Mutating a minibinder against bacterial glutamyl-tRNA amidotransferase

Our target is a bacterial glutamyl-tRNA amidotransferase, in a sequence that may cover just one domain: MTLKEQIIADMTAAMKAKDASRTSTLRMVKAAIMNREKESGTPIDDEDVLKLLRSQVKQRRDSVEQYQKANRQDLAEKETTEIAVIESYLPQAASAEEIEQAVVEAIAETGATSMKDMGAVMKASMAKLAGKNAEGRFVSETVKKKLS

Our starting minibinder is: MENEKIIAVHKNPDGRYLAVIKISFEGSILVYVNLQGSPKDGFKITYIYGYDEKNKKLSKEEVEKLKKKLEEIVKEKEKEINEKAKKLQ

Folding the sequences together gives this model.
Amino acid sequence: MTLKEQIIADMTAAMKAKDASRTSTLRMVKAAIMNREKESGTPIDDEDVLKLLRSQVKQRRDSVEQYQKANRQDLAEKETTEIAVIESYLPQAASAEEIEQAVVEAIAETGATSMKDMGAVMKASMAKLAGKNAEGRFVSETVKKKLS
Amino acid sequence: MENEKIIAVHKNPDGRYLAVIKISFEGSILVYVNLQGSPKDGFKITYIYGYDEKNKKLSKEEVEKLKKKLEEIVKEKEKEINEKAKKLQ
Repeated sequence: MTLKEQIIADMTAAMKAKDASRTSTLRMVKAAIMNREKESGTPIDDEDVLKLLRSQVKQRRDSVEQYQKANRQDLAEKETTEIAVIESYLPQAASAEEIEQAVVEAIAETGATSMKDMGAVMKASMAKLAGKNAEGRFVSETVKKKLS
Repeated sequence: MENEKIIAVHKNPDGRYLAVIKISFEGSILVYVNLQGSPKDGFKITYIYGYDEKNKKLSKEEVEKLKKKLEEIVKEKEKEINEKAKKLQ
């Protein structure tokens, strides 16, 4: 069963269970998948679904921060619970140790010596972390630390 | 004063459970703990959203100082999470 098929099946199950929050979250994810397929003209694969889910999580984490700043804990709680649903389809987050190791390997592989090599190191680091949920900001901070 | 509250529980058809616990420390620091697991395997923290008294995001170091206490709270809440999950239709 593909990840897309699992998400659609889980949305249907949430509808039958009358879990409105879970249904709404998964319906938005399904809609985003369908729009991506229309734009590309090709079926979406699991890797593209994972990219889309990571983007959804990032957007919603930004919303949590904004709602907290506005003292809207009710909205922040809603976003946090939606994030939990989406994250259940993502691989486990990369640890700090995994990120550091990937960056060290990427620097060695690319031969990077300075910040002008940042783009190459980031590309190689993200490739080495492809099986993990790695935050780009934390990866970039680690790269800067190693090259400065 | 109530410091820990389960604010969401979901059961995936594949047998995984998801939960979110809201935790208030001394009424000033607010933490949301996202969990994934099962009654058989226990629950693991998948993400921590922490905010200080000014609603600013806690640093990684501040979150790490809380992690042991958060794991204790999760262990205490596992039975309640399982009970709420059994009531899902």

Every structure and effect we discuss is a computed prediction, and none has been confirmed by experiment.

We begin with Asn12→Ala: a far better predicted binder. On the binder's first strand, Asn12 hydrogen-bonds to the target's Arg22 and Ser88. Alanine gives up those bonds and simply rests against Ser88, while the binder's Tyr51 picks up a contact with target Glu65. Why would losing hydrogen bonds help? A polar group must shed water to enter an interface, and a small methyl group may fit here at less cost. This variant becomes the incumbent, the design to beat.

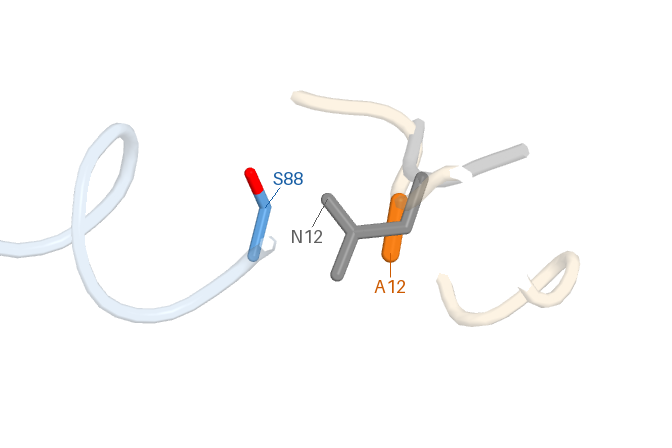
Asn12→Ala beside target Ser88, with the old binder laid onto the new pose; in the close-ups, old side chains are gray, new ones orange and target residues blue. Here and below, any dashes link polar atoms that lie close in one sampled model; some don't hold up in repeat predictions, and the text doesn't count them.

Tyr32→Lys, on the binder's third strand, is predicted to disfavor binding. The tyrosine hydrogen-bonds to target Glu77 and lies against both it and Thr80. Lysine instead reaches along Thr80, Ile83 and Ala84 to form a salt bridge with Glu87, bringing its positive charge near the target's Arg61. The pose shifts, and the binder's Tyr49 loses its hydrogen bond to that arginine. The new salt bridge apparently cannot repay all this, so we keep the tyrosine.

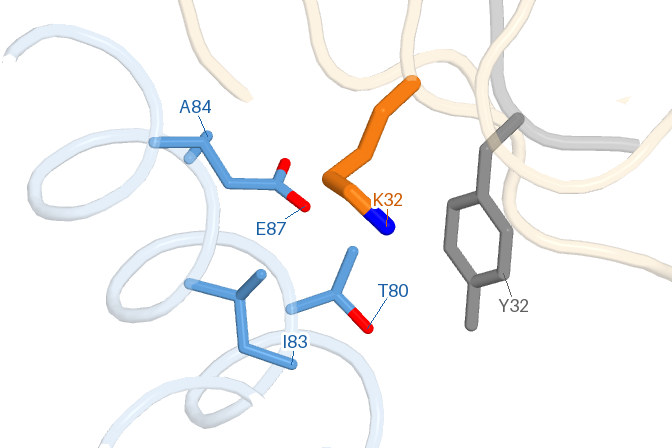
Tyr32→Lys with target Thr80, Ile83, Ala84 and Glu87, the old binder laid onto the new pose.

With Lys22→Pro, predicted affinity falls far below the incumbent's. Lys22, on the binder's second strand, makes a salt bridge with target Glu77, whereas proline has no lasting contact with the target. Proline also lacks the backbone NH that strands use to pair, so either the lost charge or a disturbed sheet could be responsible.

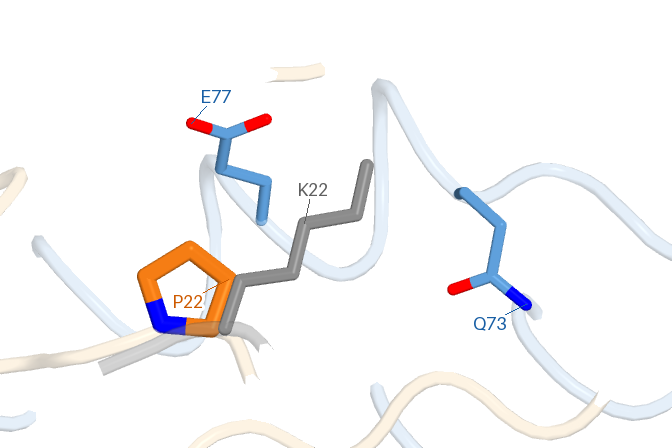
Lys22→Pro with target Gln73 and Glu77.

Now Tyr32→His together with Tyr47→Trp: a worse binder in the prediction. Histidine still touches the target's Glu77 and Thr80 but loses the hydrogen bond to Glu77. On the fourth strand, tryptophan keeps the tyrosine's contacts with target Arg61 and Phe138 and adds Glu135. Meanwhile the binder's Tyr51 lets go of Glu65 and Gln68. We cannot divide the blame between the mutations, and neither is kept.

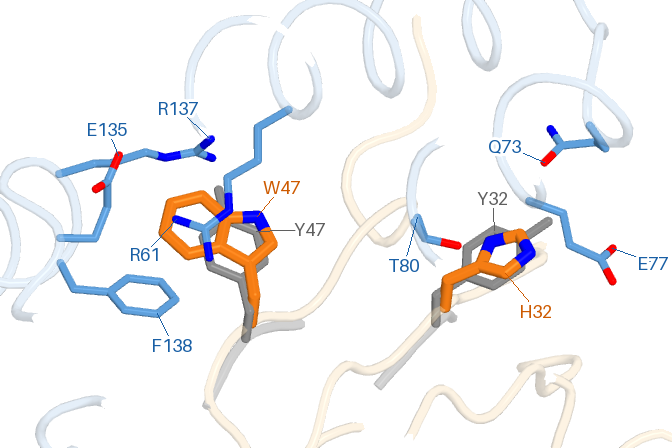
Tyr32→His and Tyr47→Trp with target residues including Arg61, Glu77, Thr80, Glu135 and Phe138.

Lys22→Gly is expected to strongly disfavor binding to the target. Again the salt bridge to target Glu77 disappears, with no stable contact in its place. Glycine and proline are both poor strand formers, so the backbone remains a suspect, but their shared loss suggests that the lysine's pairing with Glu77 matters.

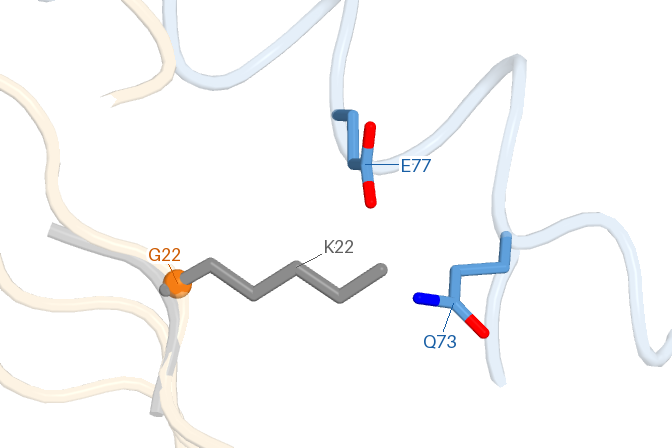
Lys22→Gly with target Gln73 and Glu77.

After Ala12→Gln, modelled affinity is sharply diminished. Glutamine touches target Ser88 just as alanine does, but elsewhere the binder's Ile7 and Ala8 come off Thr81, and its Arg16 loses a hydrogen bond to the backbone of Leu90. Both asparagine and glutamine fare much worse than alanine here, from which we infer that a small side chain lets the strand sit properly.

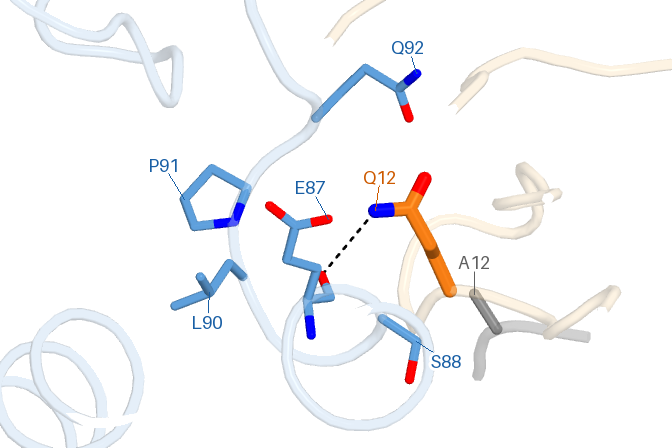
Ala12→Gln near target Glu87, Ser88, Leu90, Pro91 and Gln92.

Next, Tyr47→Gln: a weaker predicted binder. The tyrosine lies against the target's Arg61 and Phe138, and glutamine only grazes them. An aromatic ring offers a broad face to both an arginine and another ring, which a slim, polar side chain probably cannot match. Tyr47 stays.

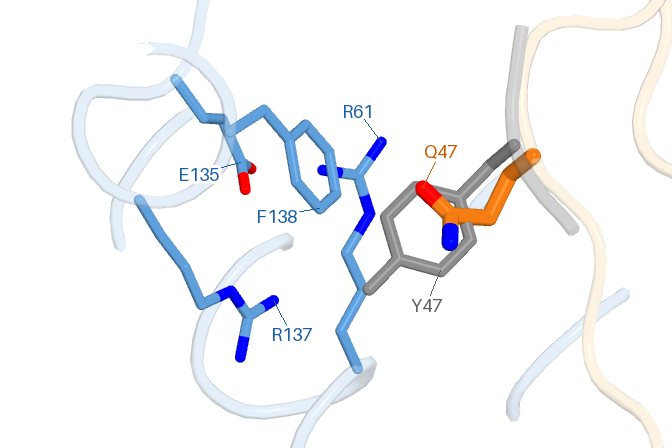
Tyr47→Gln with target Arg61, Glu135, Arg137 and Phe138.

Arg16→Asn, on the binder's second strand, weighs heavily against binding in the prediction. Arginine hydrogen-bonds to the target backbone at Ser88 and Leu90, where a helix gives way to a loop, and leans on Gln92. With asparagine, the binder's placement is too uncertain for us to read new contacts. A long, positive side chain suits exposed backbone carbonyls, and asparagine is probably too short to take over.

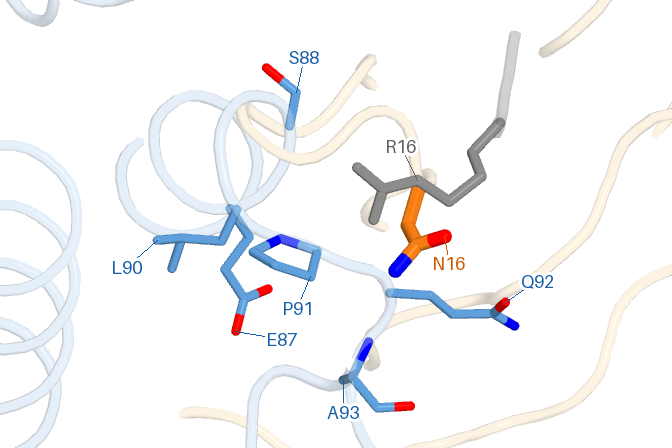
Arg16→Asn, the variant laid onto the incumbent's pose, with target residues including Ser88, Leu90 and Gln92.

For Leu18→Tyr, computed affinity drops steeply from the incumbent's. Both side chains, on the second strand, contact target Glu87 and Ser88. However, the binder's Arg16 loses touch with Gln92, and its Tyr51 with Glu65. The larger ring may crowd the target's helix, although the contacts at position 18 do not themselves explain the drop.

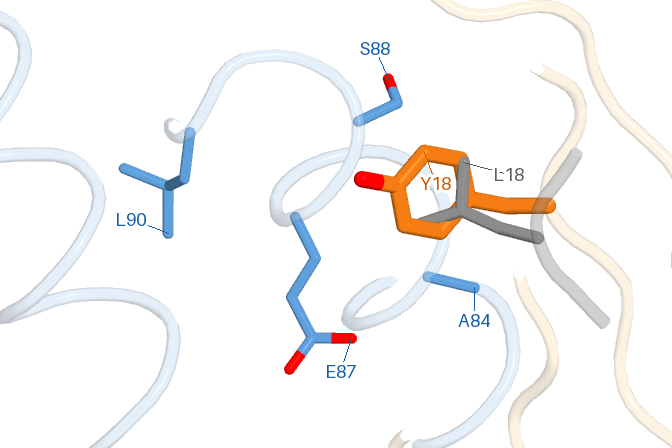
Leu18→Tyr with target Ala84, Glu87, Ser88 and Leu90.

Then Asn34→Gln: a better predicted binder. From the third strand, asparagine only brushes the target's Thr80, Ile83, Ala84 and Glu87. Glutamine, one methylene longer, hydrogen-bonds to both Arg61 and Glu87. An amide can accept a bond from arginine and donate one to glutamate, so the extra reach plausibly explains the gain. The binder's His10 also bonds to the backbone of Thr81, and its Leu18 meets Ala84. Gln34 joins Ala12 in the new incumbent.

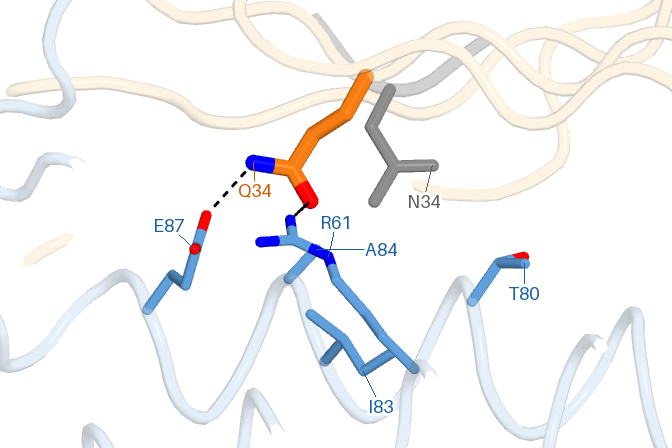
Asn34→Gln with target Arg61, Thr80, Ile83, Ala84 and Glu87.

Pro13→Ile, in the loop after the binder's first strand, has an essentially neutral influence on predicted binding. Proline touches target Gln6 and Tyr89. Isoleucine keeps Tyr89 and adds a backbone-to-backbone hydrogen bond with Ser88, while the binder's His10 loses its bond to Thr81. The changes seem to cancel, and the incumbent stands.

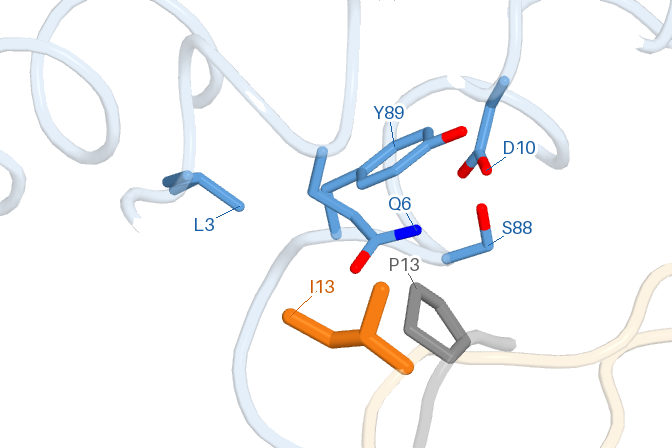
Pro13→Ile with target Leu3, Gln6, Asp10, Ser88 and Tyr89.

With Tyr32→His on its own, expected affinity is greatly diminished. Where tyrosine hydrogen-bonds to target Glu77 and covers Thr80, the histidine variant yields no reliable arrangement of the complex. Neither a smaller ring nor a lysine has replaced it successfully, which suggests that this site needs tyrosine's combination of a broad ring and a far-reaching hydroxyl.

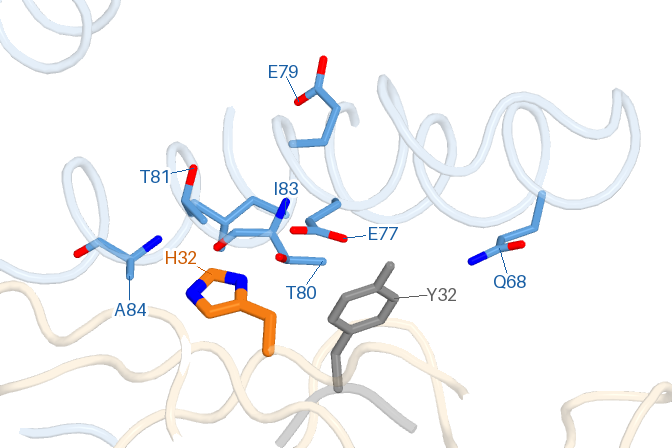
Tyr32→His, the variant laid onto the incumbent's pose, with target residues including Glu77 and Thr80.

Take Ile7→Tyr with Lys22→Leu: a much worse predicted binder. On the first strand, isoleucine touches target Glu77 and Thr81; tyrosine keeps Glu77 and hydrogen-bonds to Thr80. Leucine hardly reaches Gln73 and Glu77, and the salt bridge is gone. The binder's Tyr32 and Gln34 also lose their bonds to Glu77 and Arg61, respectively. Leucine is comfortable in a strand, so this fits a need for charge at position 22, but Tyr7 may share the blame.

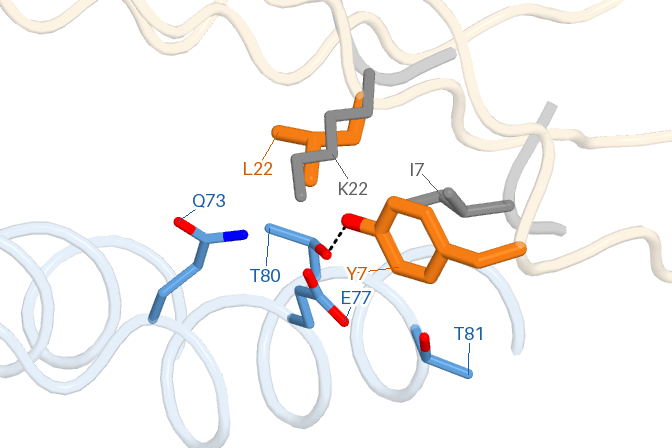
Ile7→Tyr and Lys22→Leu with target Gln73, Glu77, Thr80 and Thr81.

Together, His10→Val and Tyr51→Met are predicted to favor binding. On the first strand, valine gives up histidine's bond to the backbone of target Thr81 but keeps its contacts with Ala84 and Val85, a nonpolar patch that should suit it. In a binder loop, Tyr51 rests on target Gln68, whereas methionine only skims Lys145. Elsewhere, the binder's Tyr32 switches its hydrogen bond from Glu77 to the backbone of Gln73, and its Ile45 meets Ala96. We cannot credit either mutation alone, and both enter the incumbent.

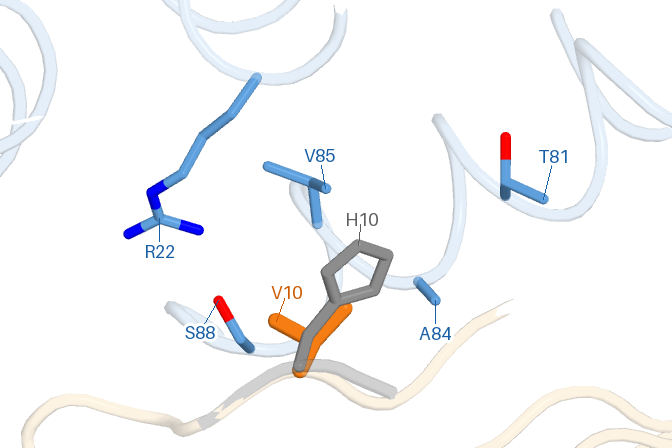
His10→Val with target Arg22, Thr81, Ala84, Val85 and Ser88.

Under Ile7→Leu plus Glu53→Asp, predicted affinity stays about level with the incumbent's. Leucine keeps target Glu77 but loses Thr81. In a binder loop, Glu53 has no persistent partner, and aspartate lands near the like-charged Glu65 of the target. The binder's Gln34 and Tyr49 lose their hydrogen bonds to Arg61, while its Arg16 gains one to the backbone of Glu87. The contacts do not readily explain so little net change. We keep neither mutation.

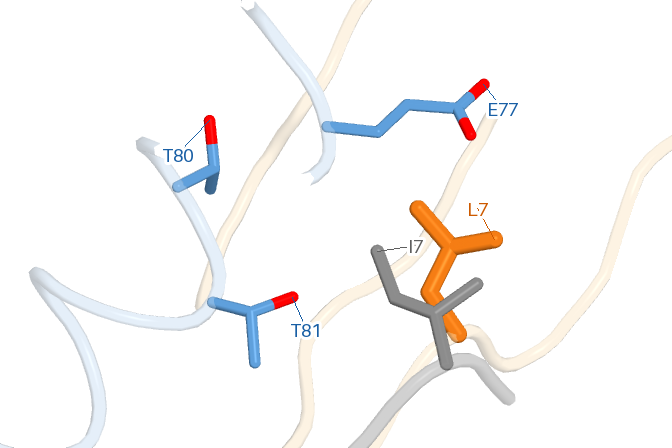
Ile7→Leu with target Glu77, Thr80 and Thr81.

Now Gln36→Tyr: a far poorer binder as modelled. On the third strand, glutamine lies against target Gln92 and hydrogen-bonds to the backbone of Ala93. Tyrosine keeps only the Gln92 contact. The binder moves, and its Arg16 loses its hold on Leu90 and Gln92. This target loop seems to prefer a flexible amide to a bulky ring.

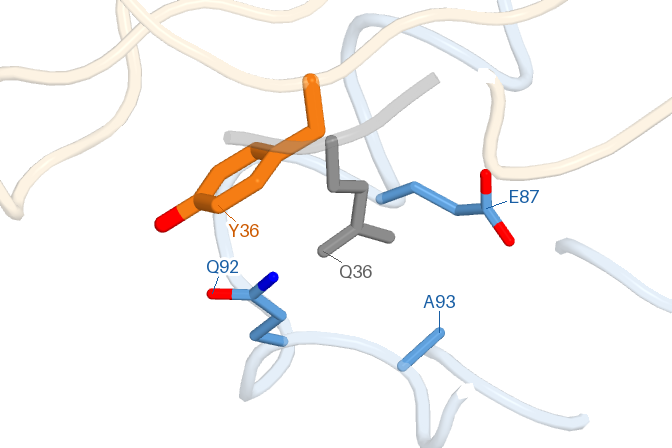
Gln36→Tyr with target Glu87, Gln92 and Ala93.

Ala8→Val, on the binder's first strand, leaves predicted binding about the same. Either side chain touches target Thr81, and the binder's Lys22 loses some packing against Glu77. There seems to be room for valine but no reward, so alanine stays.

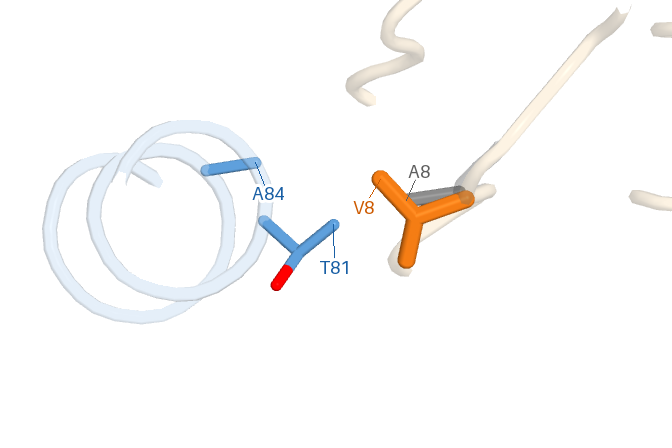
Ala8→Val with target Thr81 and Ala84.

With Glu53→Asp alone, the incumbent's computed affinity is essentially retained. Neither acid holds a consistent contact with the target, so shortening this loop side chain has little to affect. That also suggests Ile7→Leu was roughly neutral in the earlier pair. Glu53 stays.

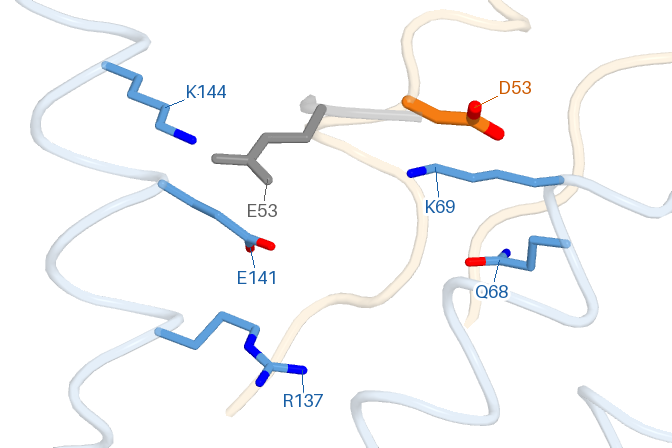
Glu53→Asp with target Gln68, Lys69, Arg137, Glu141 and Lys144.

Our best design therefore carries His10→Val, Asn12→Ala, Asn34→Gln and Tyr51→Met. It is predicted to bind far better than the starting design, with a confidently modelled interface. Its sequence is: MENEKIIAVVKAPDGRYLAVIKISFEGSILVYVQLQGSPKDGFKITYIYGMDEKNKKLSKEEVEKLKKKLEEIVKEKEKEINEKAKKLQ

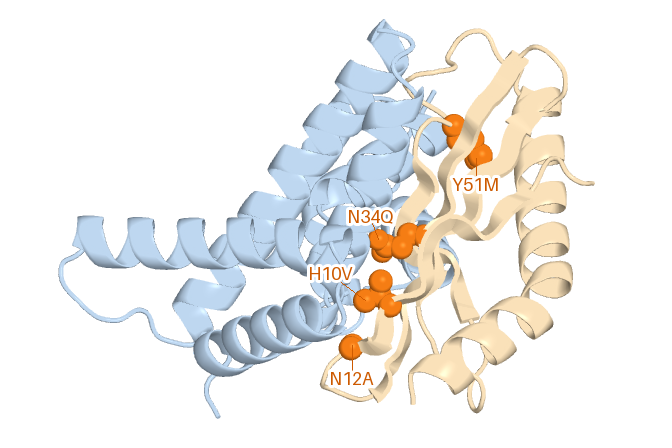
The whole final complex, with the target pale blue, the binder pale orange and the side chains that differ from the start as orange spheres.

So what does this target want? The predictions favor a binder sheet laid along the target's helix from Gln73 to Ser88, with compact, nonpolar side chains facing Thr81, Ala84, Val85 and Ser88. The clearest case is alanine at binder position 12. Leucine suits position 18, and valine fits at 10, though its benefit is seen only alongside Met51.

Around that patch, they favor polar groups with enough reach: the binder's Lys22 for target Glu77, Gln34 between Arg61 and Glu87, and Arg16 and Gln36 for the loop backbone at Leu90 and Ala93. They also favor the binder's Tyr32 over Glu77 and Thr80, and Tyr47 against Arg61 and Phe138. Tyr49 sits against Arg61 too, but is never varied. Binder positions 8, 13 and 53, and probably 7, tolerate the modest changes tried.

The predictions argue against amide side chains at binder position 12, tyrosine at 18 or 36, shortening Arg16, removing the charge at 22, and giving up the tyrosine at 32 or the ring at 47. A new hydrogen bond or salt bridge appears to help only when the rest of the sheet can stay well seated.